The target is Stage III sporulation protein D from Clostridium.

Target sequence: MSLCNKVQERIIEEANYIITTKHTIRATAKAFNISKSTIYLDVTSRLFSINKDLYYEVRQVLEFNKKWRYSRGGKACQIRKRGKSLND

Starting nanobody (VHH), numbered sequentially along the chain: QWQLVESGGGLVQAGGSLRLSCTASGFTVSTYIMGWYRQTAGNEREWVAAIYTYGPTAYADSVKGRFTISRDNAKNTVYLQMNSLKPEDTAVYYCAASTPDIDVRSGKADYWGQGTPVTVSS

Predicted complex (target, then binder):
């Protein structure tokens, strides 16, 4: 087995974790003790190269998390917090 | 040869606690996604909790906040601490080991234990 297989296994594990838990990039980074930028790279460009089906499943979770945070409680028209970071 | 052996099941009253153990031989628990599943008669096996090789944990909604999965690599053992038990938690509990390409919720795994029964009386 090559060294690349170990990195690929980590990335697949991160992807399945996100899909199972619905956690954000930030929460996933904390859980794995890996930087947020590394998790982002892992589940975007790297995952796309490894397993496109998992990539799109993770993307659905990340897009759902953005919509929920952005439109939380109808308080994008109701109650919401301003000044959120772009990634997570 | 590989083996997963569960222990710690039994009878407990609602509101009580149990700690299940799963000891592996023939492979190293830290190299697999370790999970707990449960099954009642006539139903499919239900995912309960998982601990990923890097350490993160995940839980089914029905047990979140009440159950805790943990791993002791020195003992090659995975635990499920079950608190605030309900009669609905009554089942045979199985330990399982999976490769990273498995969605833990699928109920598929590479290695399975024989199961330990848990009964929660009201």
């Amino acid at each position: 087995m090559s060294l690349c297989n170990k990195v690929q296994e980590r990335i697949i594990e991160e992807a399945n974790y996100i899909i199972t838990t619905k956690h954000t990039i930030r929460a996933t980074a904390k859980a794995f003790n890996i930087s947020k930028s590394t998790i982002y790279l892992d589940v975007t460009s790297r995952l796309f190269s490894i397993n496109k089906d998992l990539y799109y499943e993770v993307r659905q979770v990340l897009e759902f998390n953005k919509k929920w945070r952005y439109s939380r409680g109808g308080k994008a028209c109701q109650i919401r917090k301003r000044g959120k970071s772009l990634n997570d | 040869q590989w083996q997963l052996v569960e222990s710690g099941g039994g009878l407990v009253q609602a509101g009580g606690s149990l700690r299940l153990s799963c000891t592996a031989s023939g492979f190293t628990v830290s190299t697999y996604i370790m999970g707990w599943y449960r099954q009642t008669a006539g139903n499919e096996r239900e995912w309960v909790a998982a601990i990923y090789t890097y350490g993160p944990t995940a839980y089914a909604d029905s047990v979140k906040g009440r159950f805790t999965i943990s791993r002791d690599n020195a003992k090659n053992t995975v635990y499920l601490q079950m608190n605030s038990l309900k009669p609905e938690d009554t089942a045979v509990y199985y330990c399982a080991a999976s490769t990273p390409d498995i969605d833990v919720r699928s109920g598929k795994a590479d290695y399975w234990g024989q199961g330990t029964p848990v009964t929660v009386s009201s």

All structures and binding outcomes here are computed predictions, not laboratory measurements.

## Design 1: Y54D

Looking at Y54D today, the predicted call is greatly reduced binding. In the starting design, this CDR2 tyrosine lies against target R10, F32 and I34, and its backbone hydrogen-bonds to target E13. With aspartate, the binder finds no reliable placement. A short, charged side chain is probably a poor substitute for a ring on this largely hydrophobic patch. The starting design remains the running best.

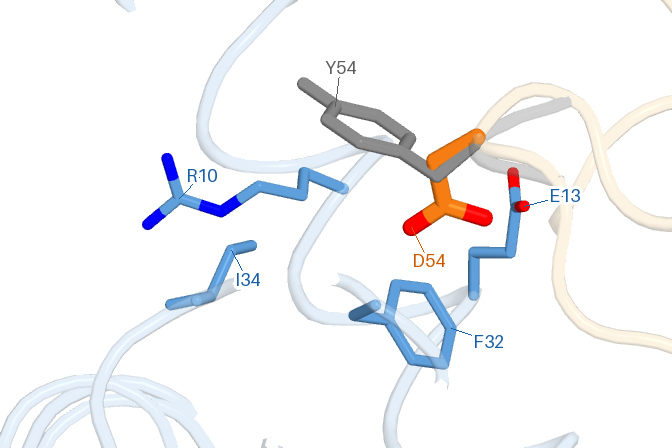
Y54D laid onto the earlier pose, with the old side chain in gray, the new one in orange and target R10, E13, F32 and I34 in blue. These views use one predicted model apiece and draw its polar contacts as dashes; the discussion ignores those that don't recur across predictions.

## Design 2: Y52F

As for Y52F, the binder ends up binding better in the prediction. This CDR2 ring keeps its contacts with target E13 and Y17 and adds N16. In CDR3, binder P100, V104 and R105 gain contacts with target E13, T20 and I19, respectively. Removing the hydroxyl may let the ring and the neighboring loop settle more closely. Y52F is carried forward.

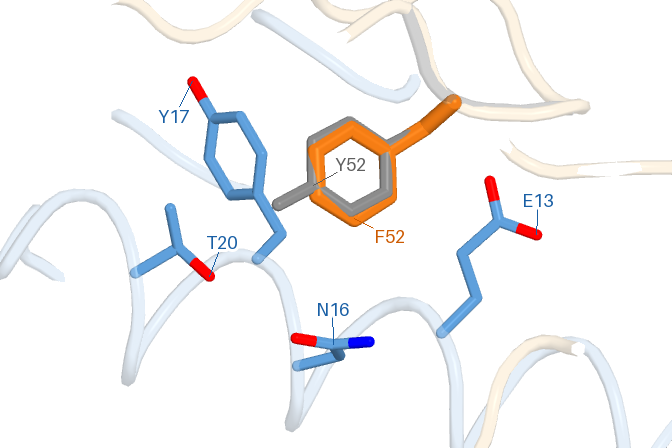
Y52F, with the old binder laid onto the new pose, beside target E13, N16, Y17 and T20.

## Design 3: P100L

The short version for P100L: likely worse binding. The CDR3 proline rests against target E13, whereas leucine meets target E9 instead. The backbone hydrogen bond to target N16 survives, so the cost may lie in losing proline's compact shape and its restraint on the loop. The running best keeps P100.

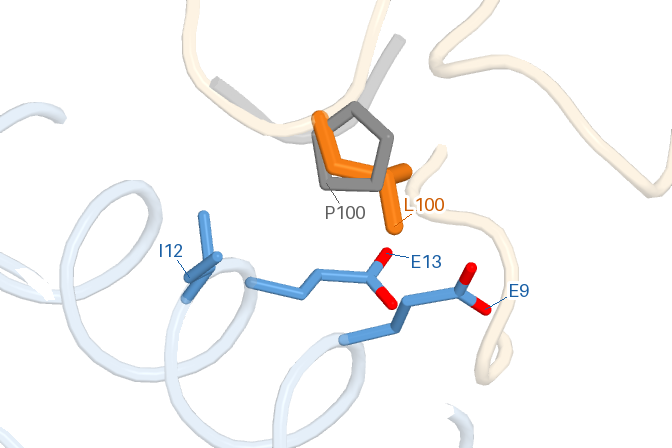
P100L with target E9, I12 and E13.

## Design 4: I33R

If we introduce I33R, we expect tighter binding. Both isoleucine and arginine at this CDR1 position only graze target E13 and N16. Elsewhere, binder P100 gains contact with target E9, while binder I102 loses a backbone hydrogen bond to target N16. A positive charge near E13 may help, but no salt bridge appears, and the contacts do not clearly explain the gain. I33R joins Y52F in the running best.

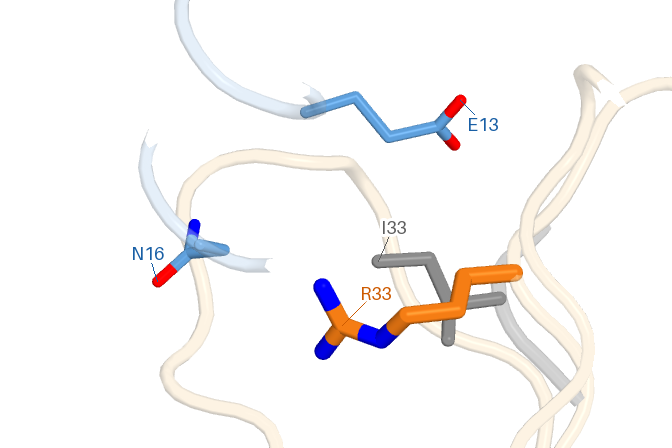
I33R with target E13 and N16.

## Design 5: V104S

In this model, V104S appears to leave the binder much worse at binding the target. The CDR3 valine sits against target T20, while serine makes only glancing contact with T20 and N16. Being smaller and polar, serine probably cannot replace valine's nonpolar contact with the threonine. V104 stays.

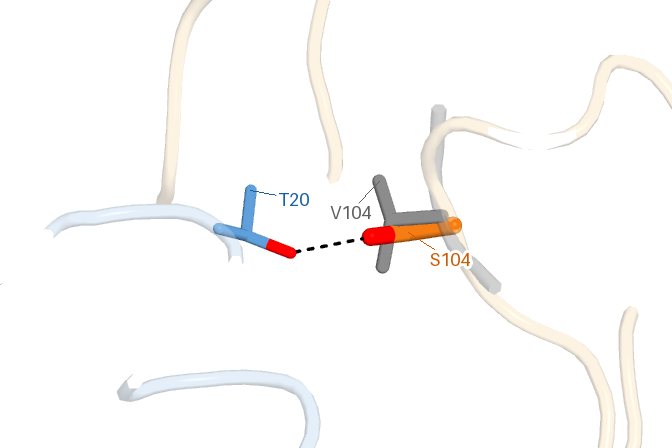
V104S with target T20.

## Design 6: P100L

Where P100L is made, now with R33 present, this binder's predicted affinity slips. Proline here contacts target E9, I12 and E13. Leucine keeps both glutamates and the backbone hydrogen bond to target N16, but loses I12. As before, the compact, rigid ring seems to fit this helix better, and it is retained.

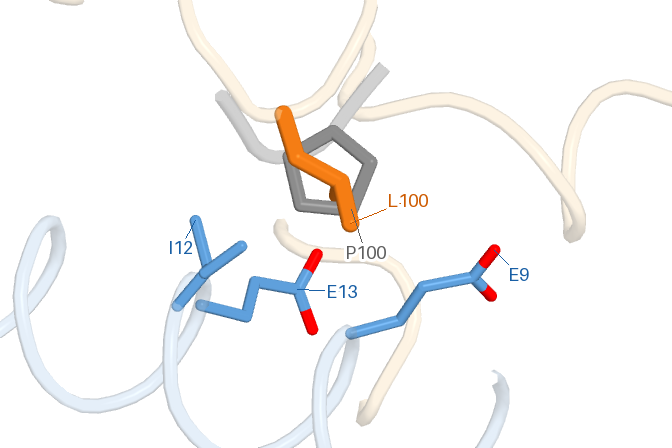
P100L with target E9, I12 and E13.

## Design 7: T53L

Looking at T53L, the predicted call is reduced binding. The CDR2 threonine touches target E13 and hydrogen-bonds to it through both backbone and side chain. Leucine has no hydroxyl and loses the side-chain bond. Binder Y54 gains contact with E13 and a hydrogen bond to the backbone of target K6, apparently too little to compensate. T53 stays.

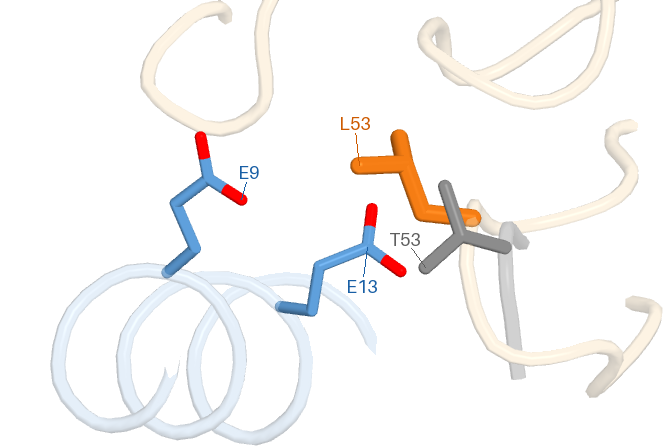
T53L with target E9 and E13.

## Design 8: A58Y

As for A58Y, the modelled binder ends up binding far worse. This CDR2 alanine only brushes target T20 and T21, and with tyrosine no dependable bound arrangement emerges. There may be too little room for a large ring, however light the original contact. The substitution is dropped.

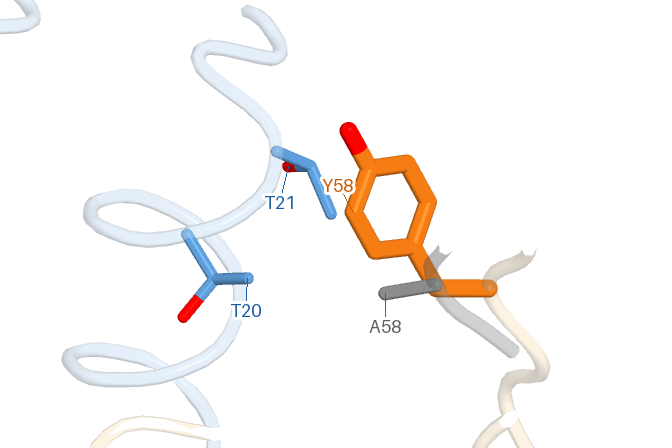
A58Y with target T20 and T21.

## Design 9: F52I

The short version for F52I: likely much worse binding. Phenylalanine lies across target E13, N16 and Y17, whereas the isoleucine design cannot be placed with confidence. Both tyrosine and phenylalanine support a bound pose, which suggests that the site needs a flat aromatic ring and that hydrophobicity alone is insufficient. F52 is kept.

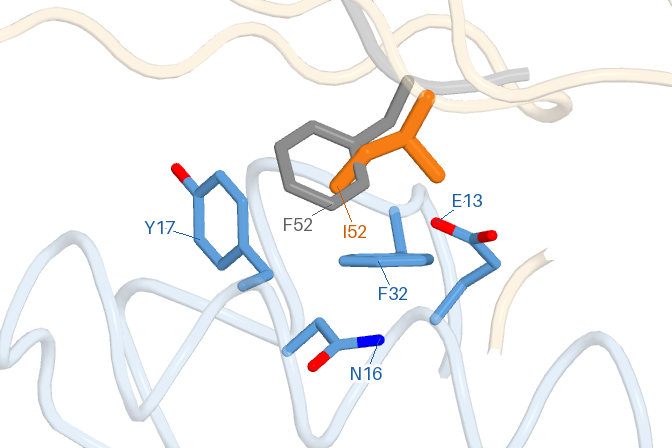
F52I with target E13, N16, Y17 and F32.

## Design 10: I102P

If we introduce I102P, we expect looser binding. Either residue at this CDR3 position only skims target N16, but with proline, binder R105 loses contact with target T20. Proline restricts the backbone and removes its amide hydrogen, so it may shift the loop. The running best is unchanged.

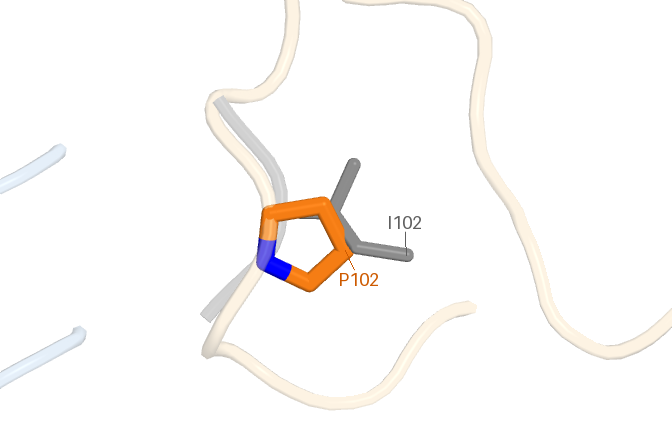
I102P, with no target residue close enough to be drawn.

## Design 11: T53Y

In this model, T53Y appears to leave the binder far worse at binding the target. Tyrosine still touches target E13 and hydrogen-bonds to target E9, but both of threonine's hydrogen bonds to E13 disappear. Binder Y54 also loses its backbone bond to E13, and binder R105 its contact with target T20. A new salt bridge from binder R33 to E13 does not rescue the design. The bulky ring probably disturbs how CDR2 holds this glutamate, and T53 stays.

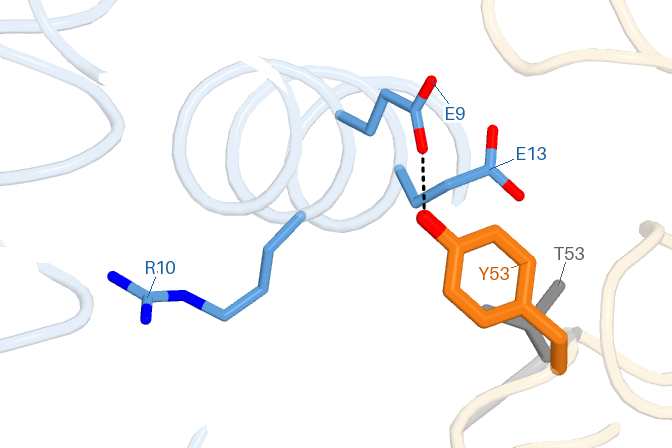
T53Y with target E9, R10 and E13.

## Design 12: D103R

Where D103R is made, this binder's computed affinity climbs. The CDR3 aspartate puts a negative charge near target E57. Arginine instead forms a salt bridge with E57 and lies against target L54. The backbones of binder I102 and V104 gain hydrogen bonds to target N16. Binder R105 trades its packing against target T20 for a hydrogen bond to that residue's backbone, and no longer sits near the positive target K22. Turning repulsion into attraction plausibly helps seat the whole loop. D103R is carried forward with I33R/Y52F.

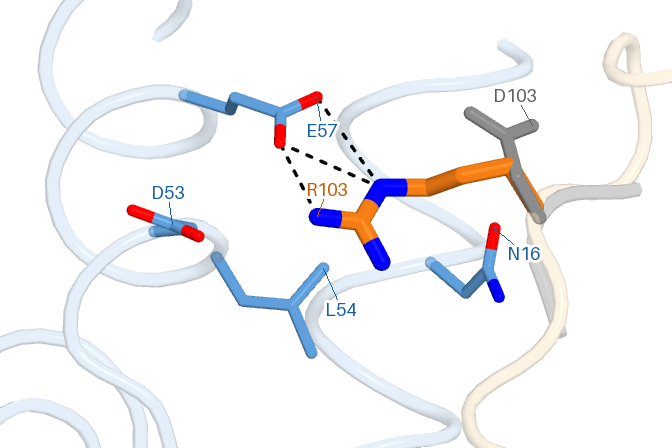
D103R with target N16, D53, L54 and E57.

## Design 13: D101I

Looking at D101I, the predicted call is essentially unchanged binding. This CDR3 aspartate only grazes target I12 and N16. Isoleucine also reaches target N51 and L54, just as lightly. Neither side chain seems to contribute much, and the running best keeps D101.

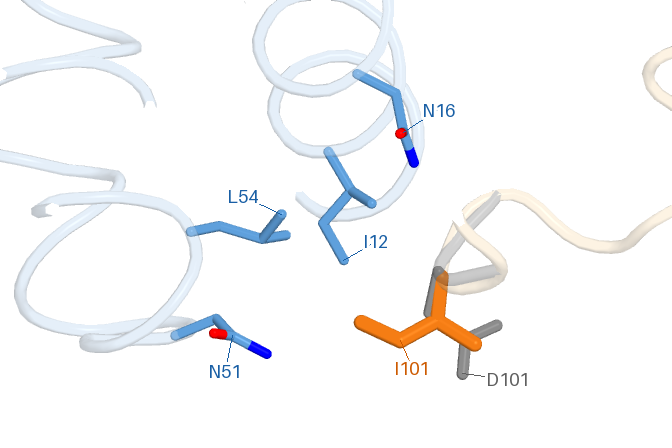
D101I with target I12, N16, N51 and L54.

## Design 14: T57N

As for T57N, the binder is predicted to end up binding far worse. Both residues make only marginal contact with target Y17, but other contacts shift. Binder Y54 swaps its backbone hydrogen bond to target E13 for packing, while binder T53 and P100 lose packing against target E13 and E9, respectively. Binder A58 gains packing against target Y17, as does binder R103 against target E57. Threonine may matter indirectly, by supporting the shape of CDR2. It is retained.

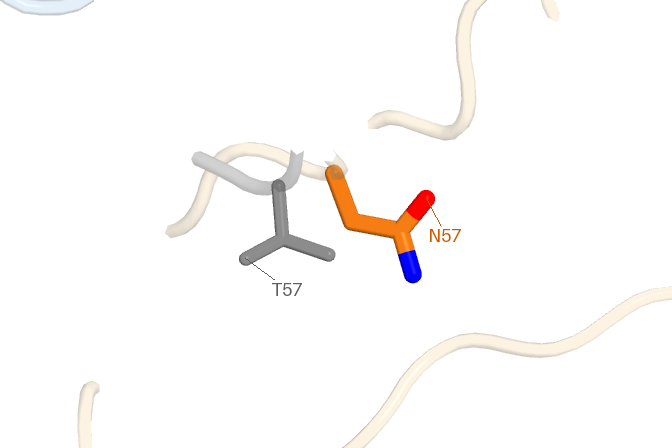
T57N, with no target residue near enough to be shown.

## Design 15: T53N

The short version for T53N: likely worse binding. Asparagine loses threonine's hold on target E13 and makes no lasting target contact. Backbone hydrogen bonds from binder Y54 to E13, and from binder I102 and V104 to target N16, also vanish, although binder R33 gains a salt bridge to E13. Leucine, tyrosine and asparagine all lose the side-chain bond to E13, suggesting that the placement of threonine's hydroxyl matters. T53 stays.

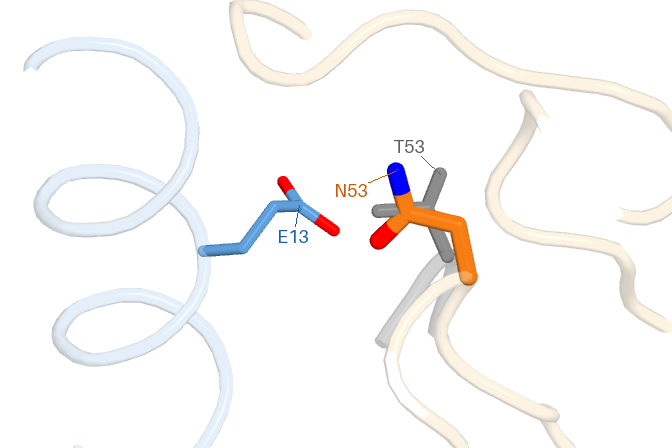
T53N with target E13.

## Design 16: V104F

If we introduce V104F, we expect much looser binding. Valine rests on target T20 and bonds through its backbone to target N16, while phenylalanine only brushes both. Binder I102 loses its own bond to N16, and binder P100 and R103 lose packing against target E13 and L54, respectively. The ring probably pushes CDR3 out of position, and the substitution is dropped.

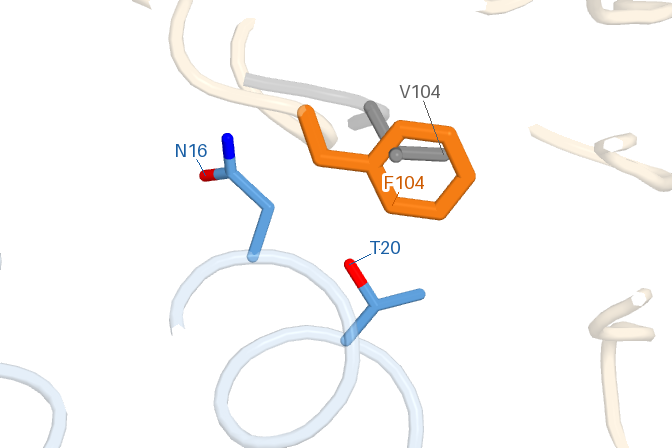
V104F with target N16 and T20.

## Design 17: V104L

In this model, V104L appears to leave the binder far worse at binding the target. Leucine preserves the contact with target T20, but binder positions 102 and 104 both lose their backbone hydrogen bonds to target N16. Taken with serine and phenylalanine, this suggests that valine has the size and shape to meet T20 while keeping the loop close to the helix. V104 stays.

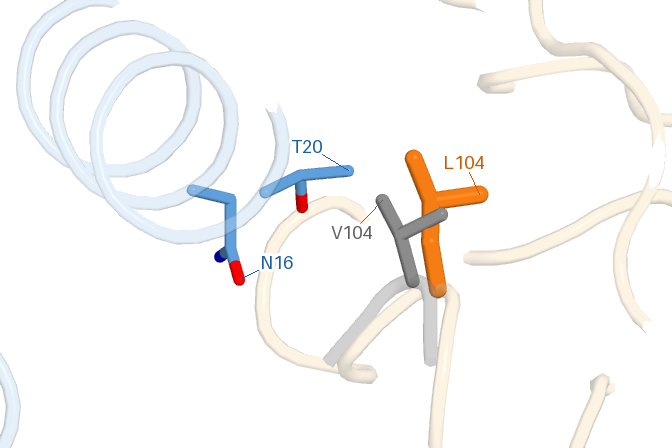
V104L with target N16 and T20.

## Overall best

The best design is I33R/Y52F/D103R. It is predicted to bind far better than the start, and its interface is modelled with confidence.

Final sequence: QWQLVESGGGLVQAGGSLRLSCTASGFTVSTYRMGWYRQTAGNEREWVAAIFTYGPTAYADSVKGRFTISRDNAKNTVYLQMNSLKPEDTAVYYCAASTPDIRVRSGKADYWGQGTPVTVSS

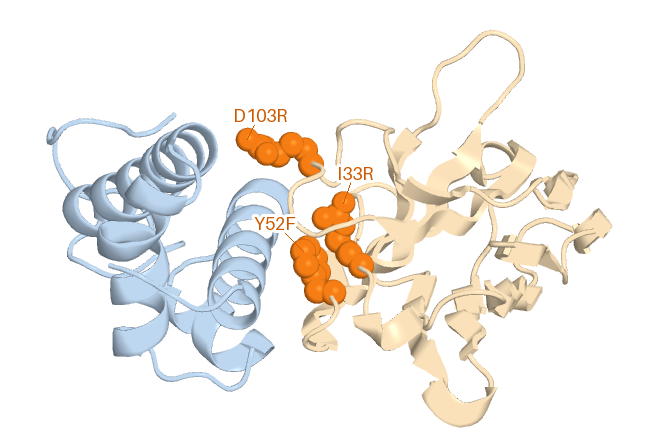
The final complex, with the target in pale blue, the binder in pale orange and the I33R/Y52F/D103R side chains as orange spheres.

## What this target wants

The predictions favor a binder that hydrogen-bonds to target E13 and N16 and covers the helical surface around them. In CDR2, they favor phenylalanine at 52 against target E13, N16 and Y17, threonine at 53 bonding twice to E13, and an aromatic ring at 54 against target R10 and F32. Binder P56 covers target Y17, A31 and F32, and framework W47 meets target T20, though neither position is varied here.

In CDR3, the predictions favor proline at 100, a long, positive side chain at 103 facing target L54 and E57, and compact, nonpolar valine at 104. The backbones of binder residues 100, 102 and 104 all bond to target N16. Position 101 tolerates either aspartate or isoleucine, and arginine is favored at CDR1 position 33 for less clear reasons.

The predictions disfavor negative charge at binder positions 54 and 103, loss of the ring at 52, extra bulk at 53, 58 and 104, and serine at 104. Lightly contacting positions also need care, since proline at 102 and asparagine at 57 both weaken predicted binding.